# Reshaping a minibinder for a LysR family regulator

The starting design is a 63-residue minibinder with three helices and a short strand, modelled against a LysR family transcriptional regulator from Hyphomicrobiales, possibly just one domain of it.

Target sequence: MIETGKQLSRTIEIDDARAISFMGPELRVYSTPSILSDIEFACRDLLLTMLDEGMDSVGSHVALEHVGAAKLGQRAGVVVAVTEANKRRITFSASVTCGGRAIANASHVRTIVSVADLKARIGQL

Starting design: SSAKEQFLQAIEDFMKEDPMVTFSKDLALAWFNEYVKNGGDPKELIERLKAYFEEMRKFMKNS

This is the structural model for those sequences.
């Protein structure tokens, strides 16, 4: 069901919401939280290509090394891959680049869940 | 210690508290040098960095 080595690639435009503001207008660069979010969504979407209807996943762990800057208006390449699958626990690697430069790398863990079961548990709150 | 050293120390302190996210030294230096080159006050940068890290911790806790 889940294939180790399966990959997903996408291009992300670094828009206003993704760029940090705290260093002023001349240093609007791809923020760490946005990098994490984009990696998470890419990993989720990769899993969705391999999951049956009614199944999804939730994130439980991330480790990120932020190594480079990409500016507002530039486009980042995000590549994620399944590196390990152990029952419902799926581990990913992620690589983020911009113009051939490394921006970030990460590992991420997601747990496969039934959407119906998840909704039932949330409804009991 | 210099403002640059204090900036790098603030990043090191964050990584000790939140080891799931690391920043390369080269990235940190590039941030500092460009900010100062653009006329920014290094002491203000350190304060802004700490506030940014606080927001990042909240994001990671809620994710």
């Amino acid at each position: 069901m889940i294939e180790t080595g399966k990959q997903l690639s996408r291009t992300i435009e670094i828009d206003d919401a993704r760029a940090i503001s705290f260093m002023g207008p001349e240093l609007r660069v791809y923020s760490t939280p946005s990098i994490l979010s984009d990696i998470e969504f890419a990993c989720r979407d990769l899993l969705l290509t391999m999951l049956d209807e009614g199944m999804d996943s939730v994130g439980s762990h991330v480790a990120l090394e932020h190594v480079g800057a990409a500016k507002l208006g530039q486009r980042a390449g995000v590549v994620v891959a399944v590196t390990e699958a152990n029952k419902r626990r799926i581990t990913f690697s992620a690589s983020v680049t911009c113009g051939g430069r490394a921006i970030a790398n990460a590992s991420h863990v997601r747990t496969i869940v039934s959407v119906a079961d998840l909704k039932a548990r949330i409804g009991q709150l | 210690s210099s403002a640059k050293e204090q900036f790098l120390q603030a990043i090191e302190d964050f990584m000790k508290e939140d080891p799931m996210v690391t920043f390369s030294k080269d990235l940190a230096l590039a941030w500092f040098n460009e900010y100062v080159k653009n006329g920014g006050d290094p002491k203000e940068l350190i304060e802004r960095l700490k506030a940014y890290f606080e927001e990042m911790r909240k994001f990671m806790k809620n994710s």

The binder's strand and flanking loops pair with the target's strand through backbone hydrogen bonds to Leu64 and His66. Its second and third helices cover a target loop bearing Phe22 and Met23, and the third continues across Thr32, Pro33 and Leu36 of a target helix.

All structures here, and all verdicts on binding, come from computation rather than experiment. Substitutions are always in the binder, and each variant is compared with the parent sequence, the best design up to that point.

## R48I and Y52D

What happens when R48I and Y52D alter the third helix? The pair is predicted to be very harmful, leaving no reliable binding pose. In the parent, binder Arg48 and Tyr52 both lie against target Phe22, and each hydrogen-bonds to the target backbone. Isoleucine cannot make such a side-chain bond, and aspartate probably suits this oily patch poorly.

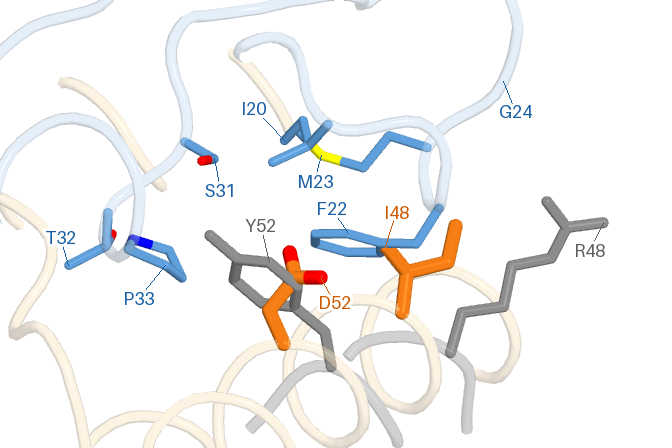
Y52D and R48I overlaid on the parent's pose near target Ile20, Phe22 and Thr32, with old side chains gray, new ones orange and target residues blue. Each close-up shows one of several predicted models, with close polar atoms joined by dashes; some don't hold up in repeat predictions, and the text doesn't count them.

## M20F, F23G and E34G

How does the binder take M20F, F23G and E34G? They are computed to be strongly unfavorable, and the model cannot place the binder with confidence. Binder Phe23 had rested on target Thr32 and His66, and Glu34 on target Leu27. Glycine removes both side chains and may loosen the strand and helix, while the part played by M20F is unclear.

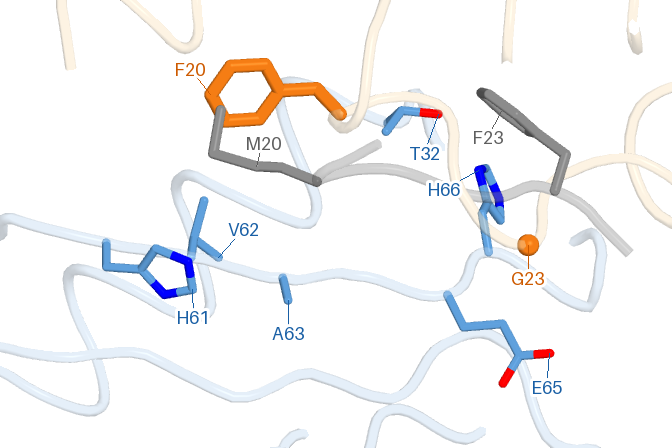
F23G and M20F on the parent's pose, near target Thr32, Ala63 and His66.

## L27S and Y52W

What follows from combining L27S with Y52W? The prediction is that they are very harmful, with no dependable pose. Binder Leu27, in the second helix, normally covers target His66 through Ala69, a stretch too broad for small, polar serine. Tryptophan also changes the ring beside target Phe22, so this variant cannot assign blame.

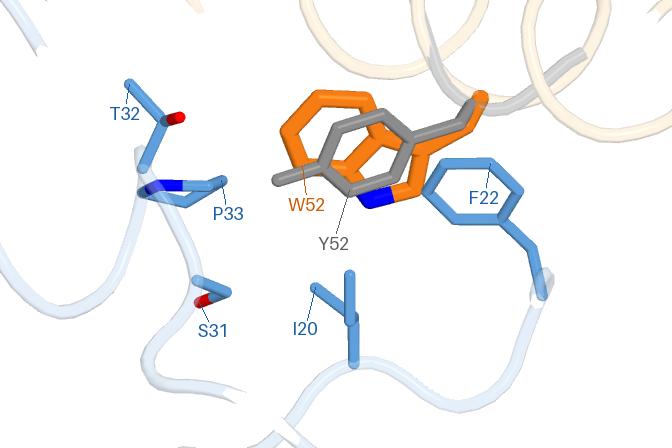
Y52W on the parent's pose, beside target Ile20, Phe22 and Pro33.

## Y52Q and M56L

Where do Y52Q and M56L leave the design? This variant is computed to be highly unfavorable. Binder Gln52 still touches target Phe22 but gives up tyrosine's contact with Ile20 and its hydrogen bond to Thr32. Binder Leu56 keeps methionine's partners, target Thr32 and Pro33, so the missing aromatic ring is the likelier cause.

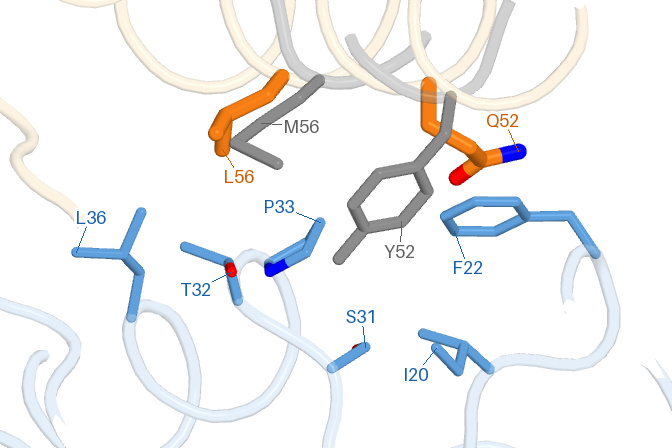
Y52Q and M56L near target Ile20, Phe22, Thr32 and Pro33.

## S24H and L45F

How do S24H and L45F fare? Together they are predicted to be severely harmful, and the pose becomes uncertain. Binder Ser24 had hydrogen-bonded to the backbone of target His66 and Val67, while Leu45 nestled against target Phe22 and Met23. Either new ring could crowd a close fit.

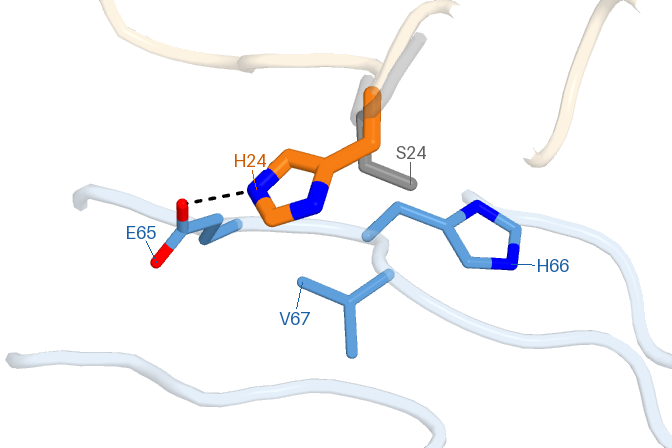
S24H beside target Glu65, His66 and Val67.

## V21I and M56F

What do V21I and M56F do? They are predicted to be helpful, and the variant becomes the parent sequence. In the binder's strand, Ile21 packs against target Leu36 and Leu64, which valine only grazed. Binder Phe56 retains target Thr32 and Pro33 and adds Leu36, although binder Met60 loses that contact. Both larger hydrophobic side chains plausibly fill space around the target helix.

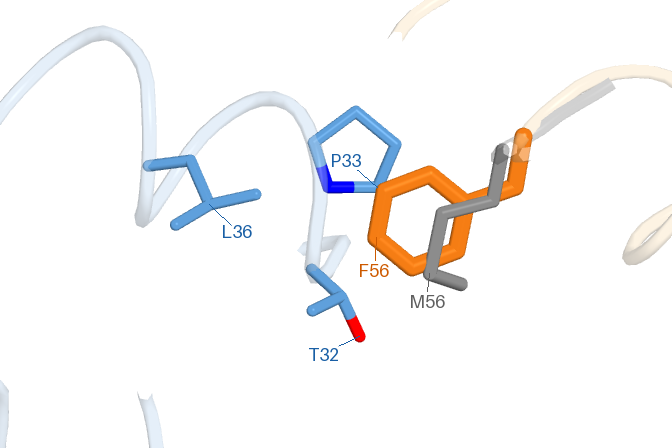
M56F against target Thr32, Pro33 and Leu36.

## M20G and S63R

What is the effect of M20G with S63R? This pair is computed to be favorable and is carried forward. At the binder's tip, Ser63 had no lasting partner, whereas Arg63 reaches target Leu36 and forms a salt bridge with Glu40. Binder Gly20 gives up methionine's contact with target Ala63 but keeps the backbone bond to Leu64. The charge pairing is an attractive explanation, though neither substitution is tested alone.

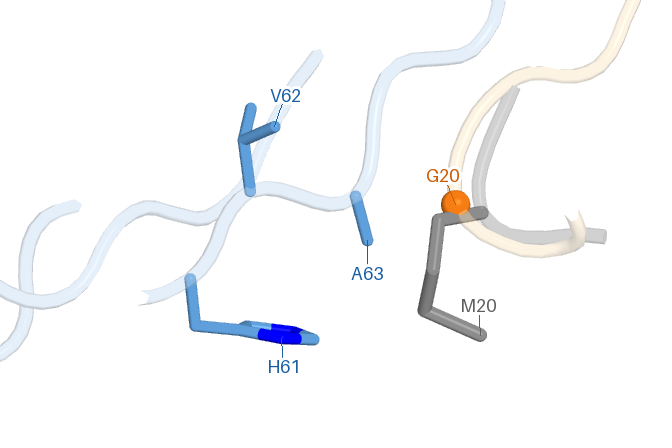
M20G near target His61, Val62 and Ala63.

## T22K, E34D and Y52W

How does the design respond to T22K, E34D and Y52W? The trio is predicted to be helpful, and all three join the parent sequence. Binder Trp52 spans target Ile20 and Phe22 and adds Pro33. Binder Lys22 loses one hydrogen bond to target Leu64 but preserves the strand pairing and lies against Glu65, a plausible match of charges. Binder Asp34 keeps the contact with target Leu27.

Since tryptophan is accommodated here, L27S looks the likelier problem in their earlier pairing, although the parent has changed since.

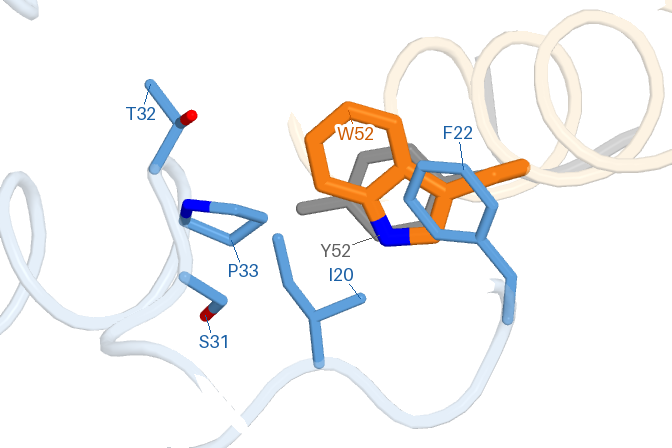
Y52W against target Ile20, Phe22 and Pro33.

## K16R and L29E

What comes of K16R and L29E, in the first and second helices? They are computed to be strongly unfavorable. Neither position steadily touches the target before or after, and the only contact lost is between binder Trp31 and target Ile20. The contacts hardly explain so large an effect; replacing leucine with a charge may disturb the binder's own fold.

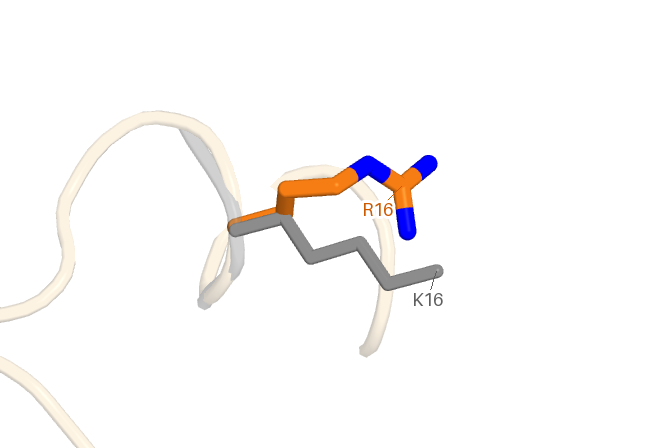
K16R, with no target residue near enough to draw.

## G20V, F23I and F56M

What about G20V, F23I and F56M together? The set is predicted to be harmful. Binder Val20 gains a contact with target Val62, but Ile23 only brushes Thr32 and His66, and Met56 no longer reaches Leu36. Losing the coverage of two aromatic rings may outweigh the gain.

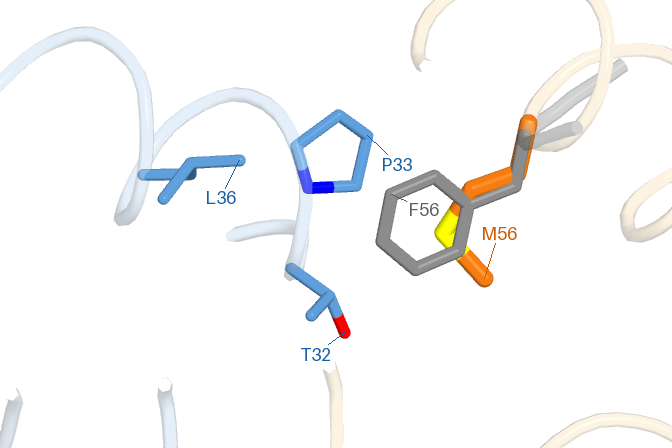
F56M beside target Thr32, Pro33 and Leu36.

## D34V and F56L

How do D34V and F56L compare with the parent? They are predicted to be harmless but bring no clear gain, so the parent stands. Binder Val34 touches target Leu27 as aspartate did, while Leu56 retains only Pro33. Binder Ile21 and Trp52 pick up target Thr32, though Trp52 lets go of Ile20 and Pro33. This repacking may offset the smaller side chain, so phenylalanine at 56 appears replaceable.

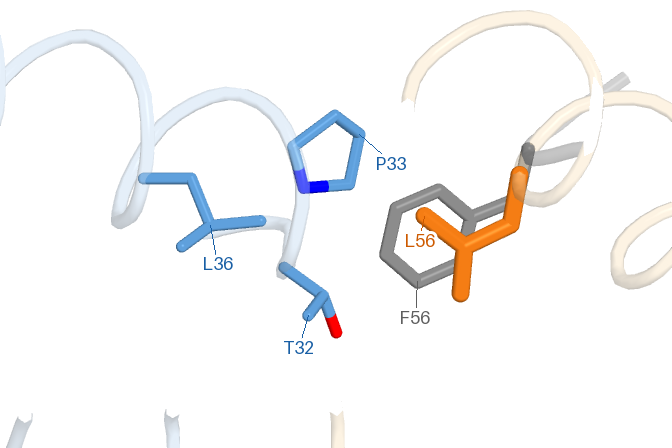
F56L beside target Thr32, Pro33 and Leu36.

## F23L and R48T

What results from F23L and R48T? The combination is computed to be highly unfavorable and yields no trustworthy pose. Leucine lacks the flat face that binder Phe23 offers target Thr32 and His66. Threonine is probably too short to reproduce binder Arg48's hydrogen bond to the backbone of target Phe22. Either loss could matter.

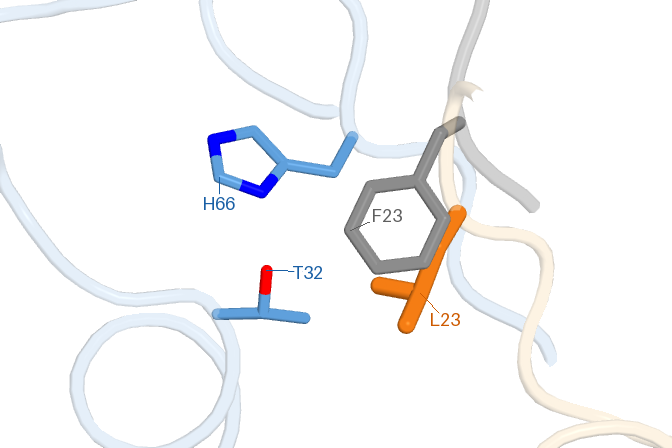
F23L near target Thr32 and His66.

## L27K and N38Y

How does the second helix handle L27K and N38Y? These are predicted to be very harmful, with the binder's placement left in doubt. Lysine puts a charge where binder Leu27 covered target His66 through Ala69, which may be costly to bury. Binder Asn38 only skimmed target Glu26 and Leu27, so tyrosine's role is hard to judge.

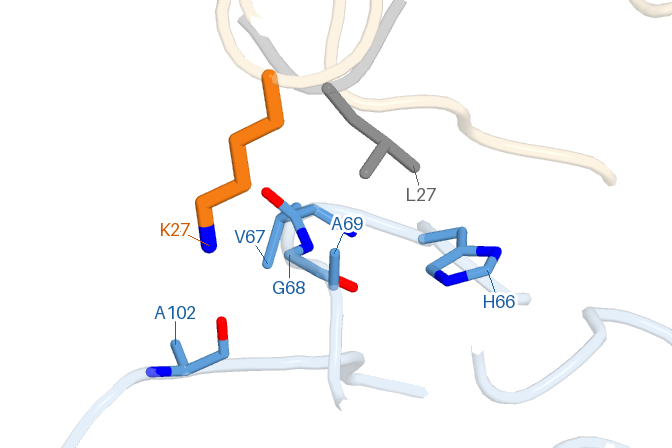
L27K on the parent's pose, near target His66, Val67, Gly68 and Ala69.

## W31Y and F56I

What changes with W31Y and F56I? The outcome is computed to be strongly unfavorable. Binder Trp31 had covered target Ile20, Phe22 and Met23; tyrosine keeps only Met23 and meets Val29 and Ala69 instead. Binder Ile56 touches just target Pro33. Leucine was tolerated with that same lone contact, so suspicion falls on W31Y, though isoleucine's branching could also contribute.

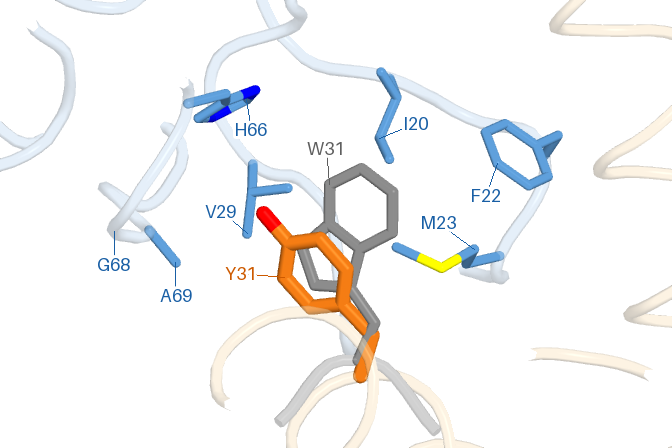
W31Y among target Ile20, Phe22, Met23, Val29 and Ala69.

## F23S and W31D

Where do F23S and W31D lead? They are predicted to be severely harmful, and no convincing pose emerges. Two binder rings give way to small polar groups, probably uncovering target Thr32 and His66 and putting a charge beside the hydrophobic Phe22 loop.

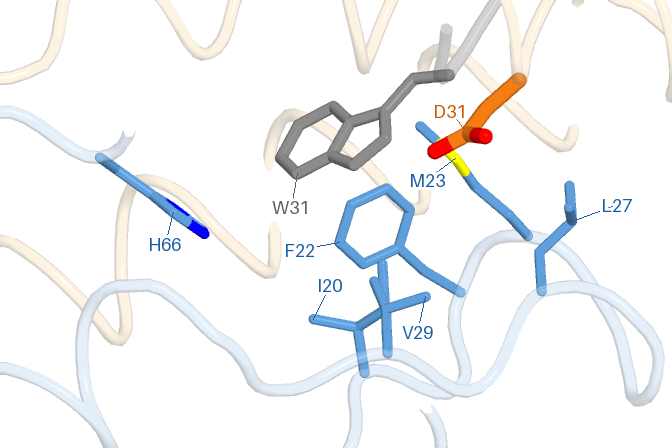
W31D near target Ile20, Phe22 and Met23.

## F23Y and F56S

How do F23Y and F56S play out? This pair is computed to be highly unfavorable, without a reliable pose. Tyrosine keeps the ring at binder position 23 but adds a hydroxyl that may not fit by target Thr32 and His66. Serine removes the hydrophobic cover over target Pro33, so the cause remains ambiguous.

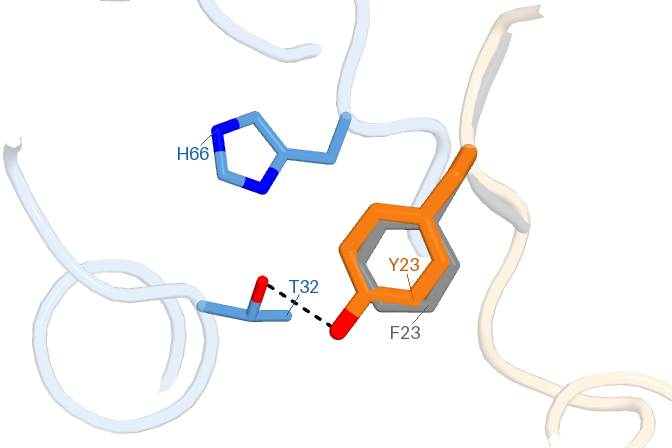
F23Y beside target Thr32 and His66.

## K4L, D18F and R57K

What difference do K4L, D18F and R57K make? They are predicted to be harmless, with essentially no change, and are not retained. None of these binder positions has a lasting target contact in either form, which probably explains the tolerance. Binder Phe23 slips off target His66, and Trp31 off Ile20, without evident cost.

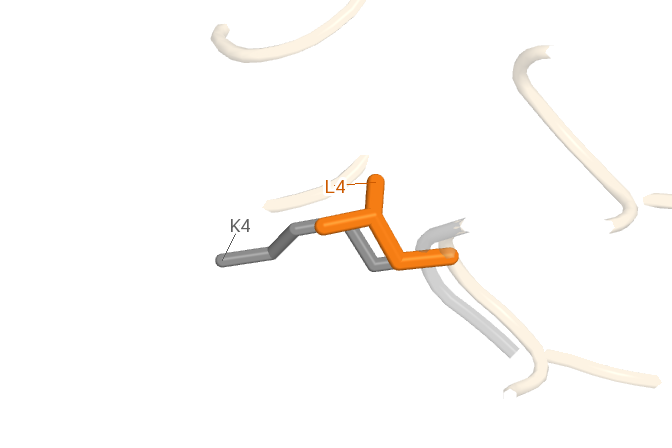
K4L, with no target residue within drawing range.

## K22N and L27H

What is the verdict on K22N and L27H? Both together are predicted to be very harmful, leaving the pose unresolved. Asparagine is less suited to a strand and lacks the positive charge that binder Lys22 held near target Glu65. Histidine, like serine and lysine before it, brings polarity to binder Leu27's site, which again seems to want a hydrophobic side chain.

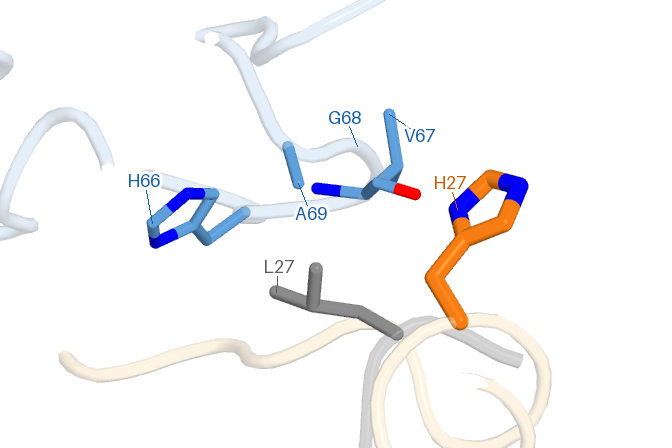
L27H on the parent's pose, near target His66, Val67, Gly68 and Ala69.

## G20Y, I21Y and L45F

What happens with G20Y, I21Y and L45F? The three rings are computed to be strongly unfavorable, and the binder has no confident placement. Binder Gly20 had bonded to the backbone of target Leu64, Ile21 had met Leu36, and Leu45 had lain on Phe22 and Met23. Crowding at any of these sites is plausible.

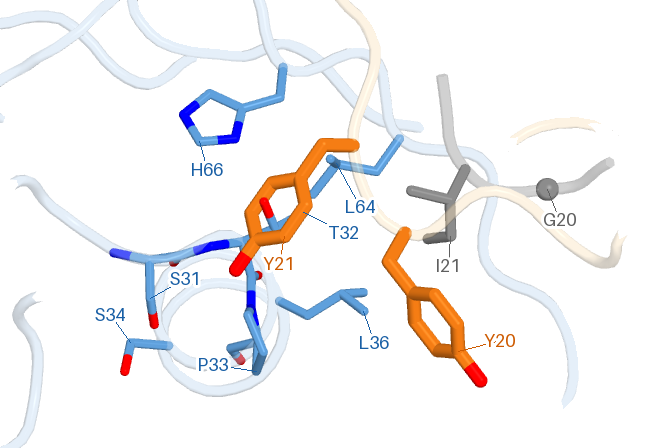
G20Y and I21Y on the parent's pose, near target Thr32, Leu36, Leu64 and His66.

## The resulting design

The best design overall carries M20G, V21I, T22K, E34D, Y52W, M56F and S63R. It is predicted to bind far better than the starting design, with a confidently modelled interface.

Final sequence: SSAKEQFLQAIEDFMKEDPGIKFSKDLALAWFNDYVKNGGDPKELIERLKAWFEEFRKFMKNR

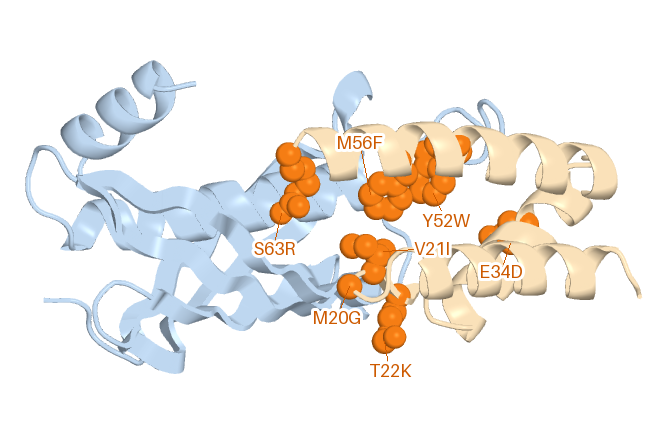
The whole final complex, with the target pale blue, the binder pale orange and side chains that differ from the start as orange spheres.

## What this target wants

The predictions favor a binder strand whose backbone pairs with target Leu64 and His66, surrounded by fitted hydrophobic side chains. Binder Phe23 covers target Thr32 and His66, and Leu27 covers His66 through Ala69. The target's Phe22 loop takes large aromatics at binder positions 31 and 52, supported by Tyr35, Leu45, Leu49 and the hydrogen-bonding Arg48.

Along the target helix, the models favor binder Ile21 and a hydrophobic residue at 56, preferably phenylalanine or perhaps leucine, alongside Phe59 and Met60. Positive side chains at binder positions 22 and 63 complement target Glu65 and Glu40.

The predictions argue against replacing binder Phe23, Trp31 or Arg48, putting polar residues at 27, removing the ring at 52, or adding rings at 21, 24 or 45. Even positions off the interface need care, as K16R with L29E suggests. Because substitutions always come in groups, each single-position preference remains an inference.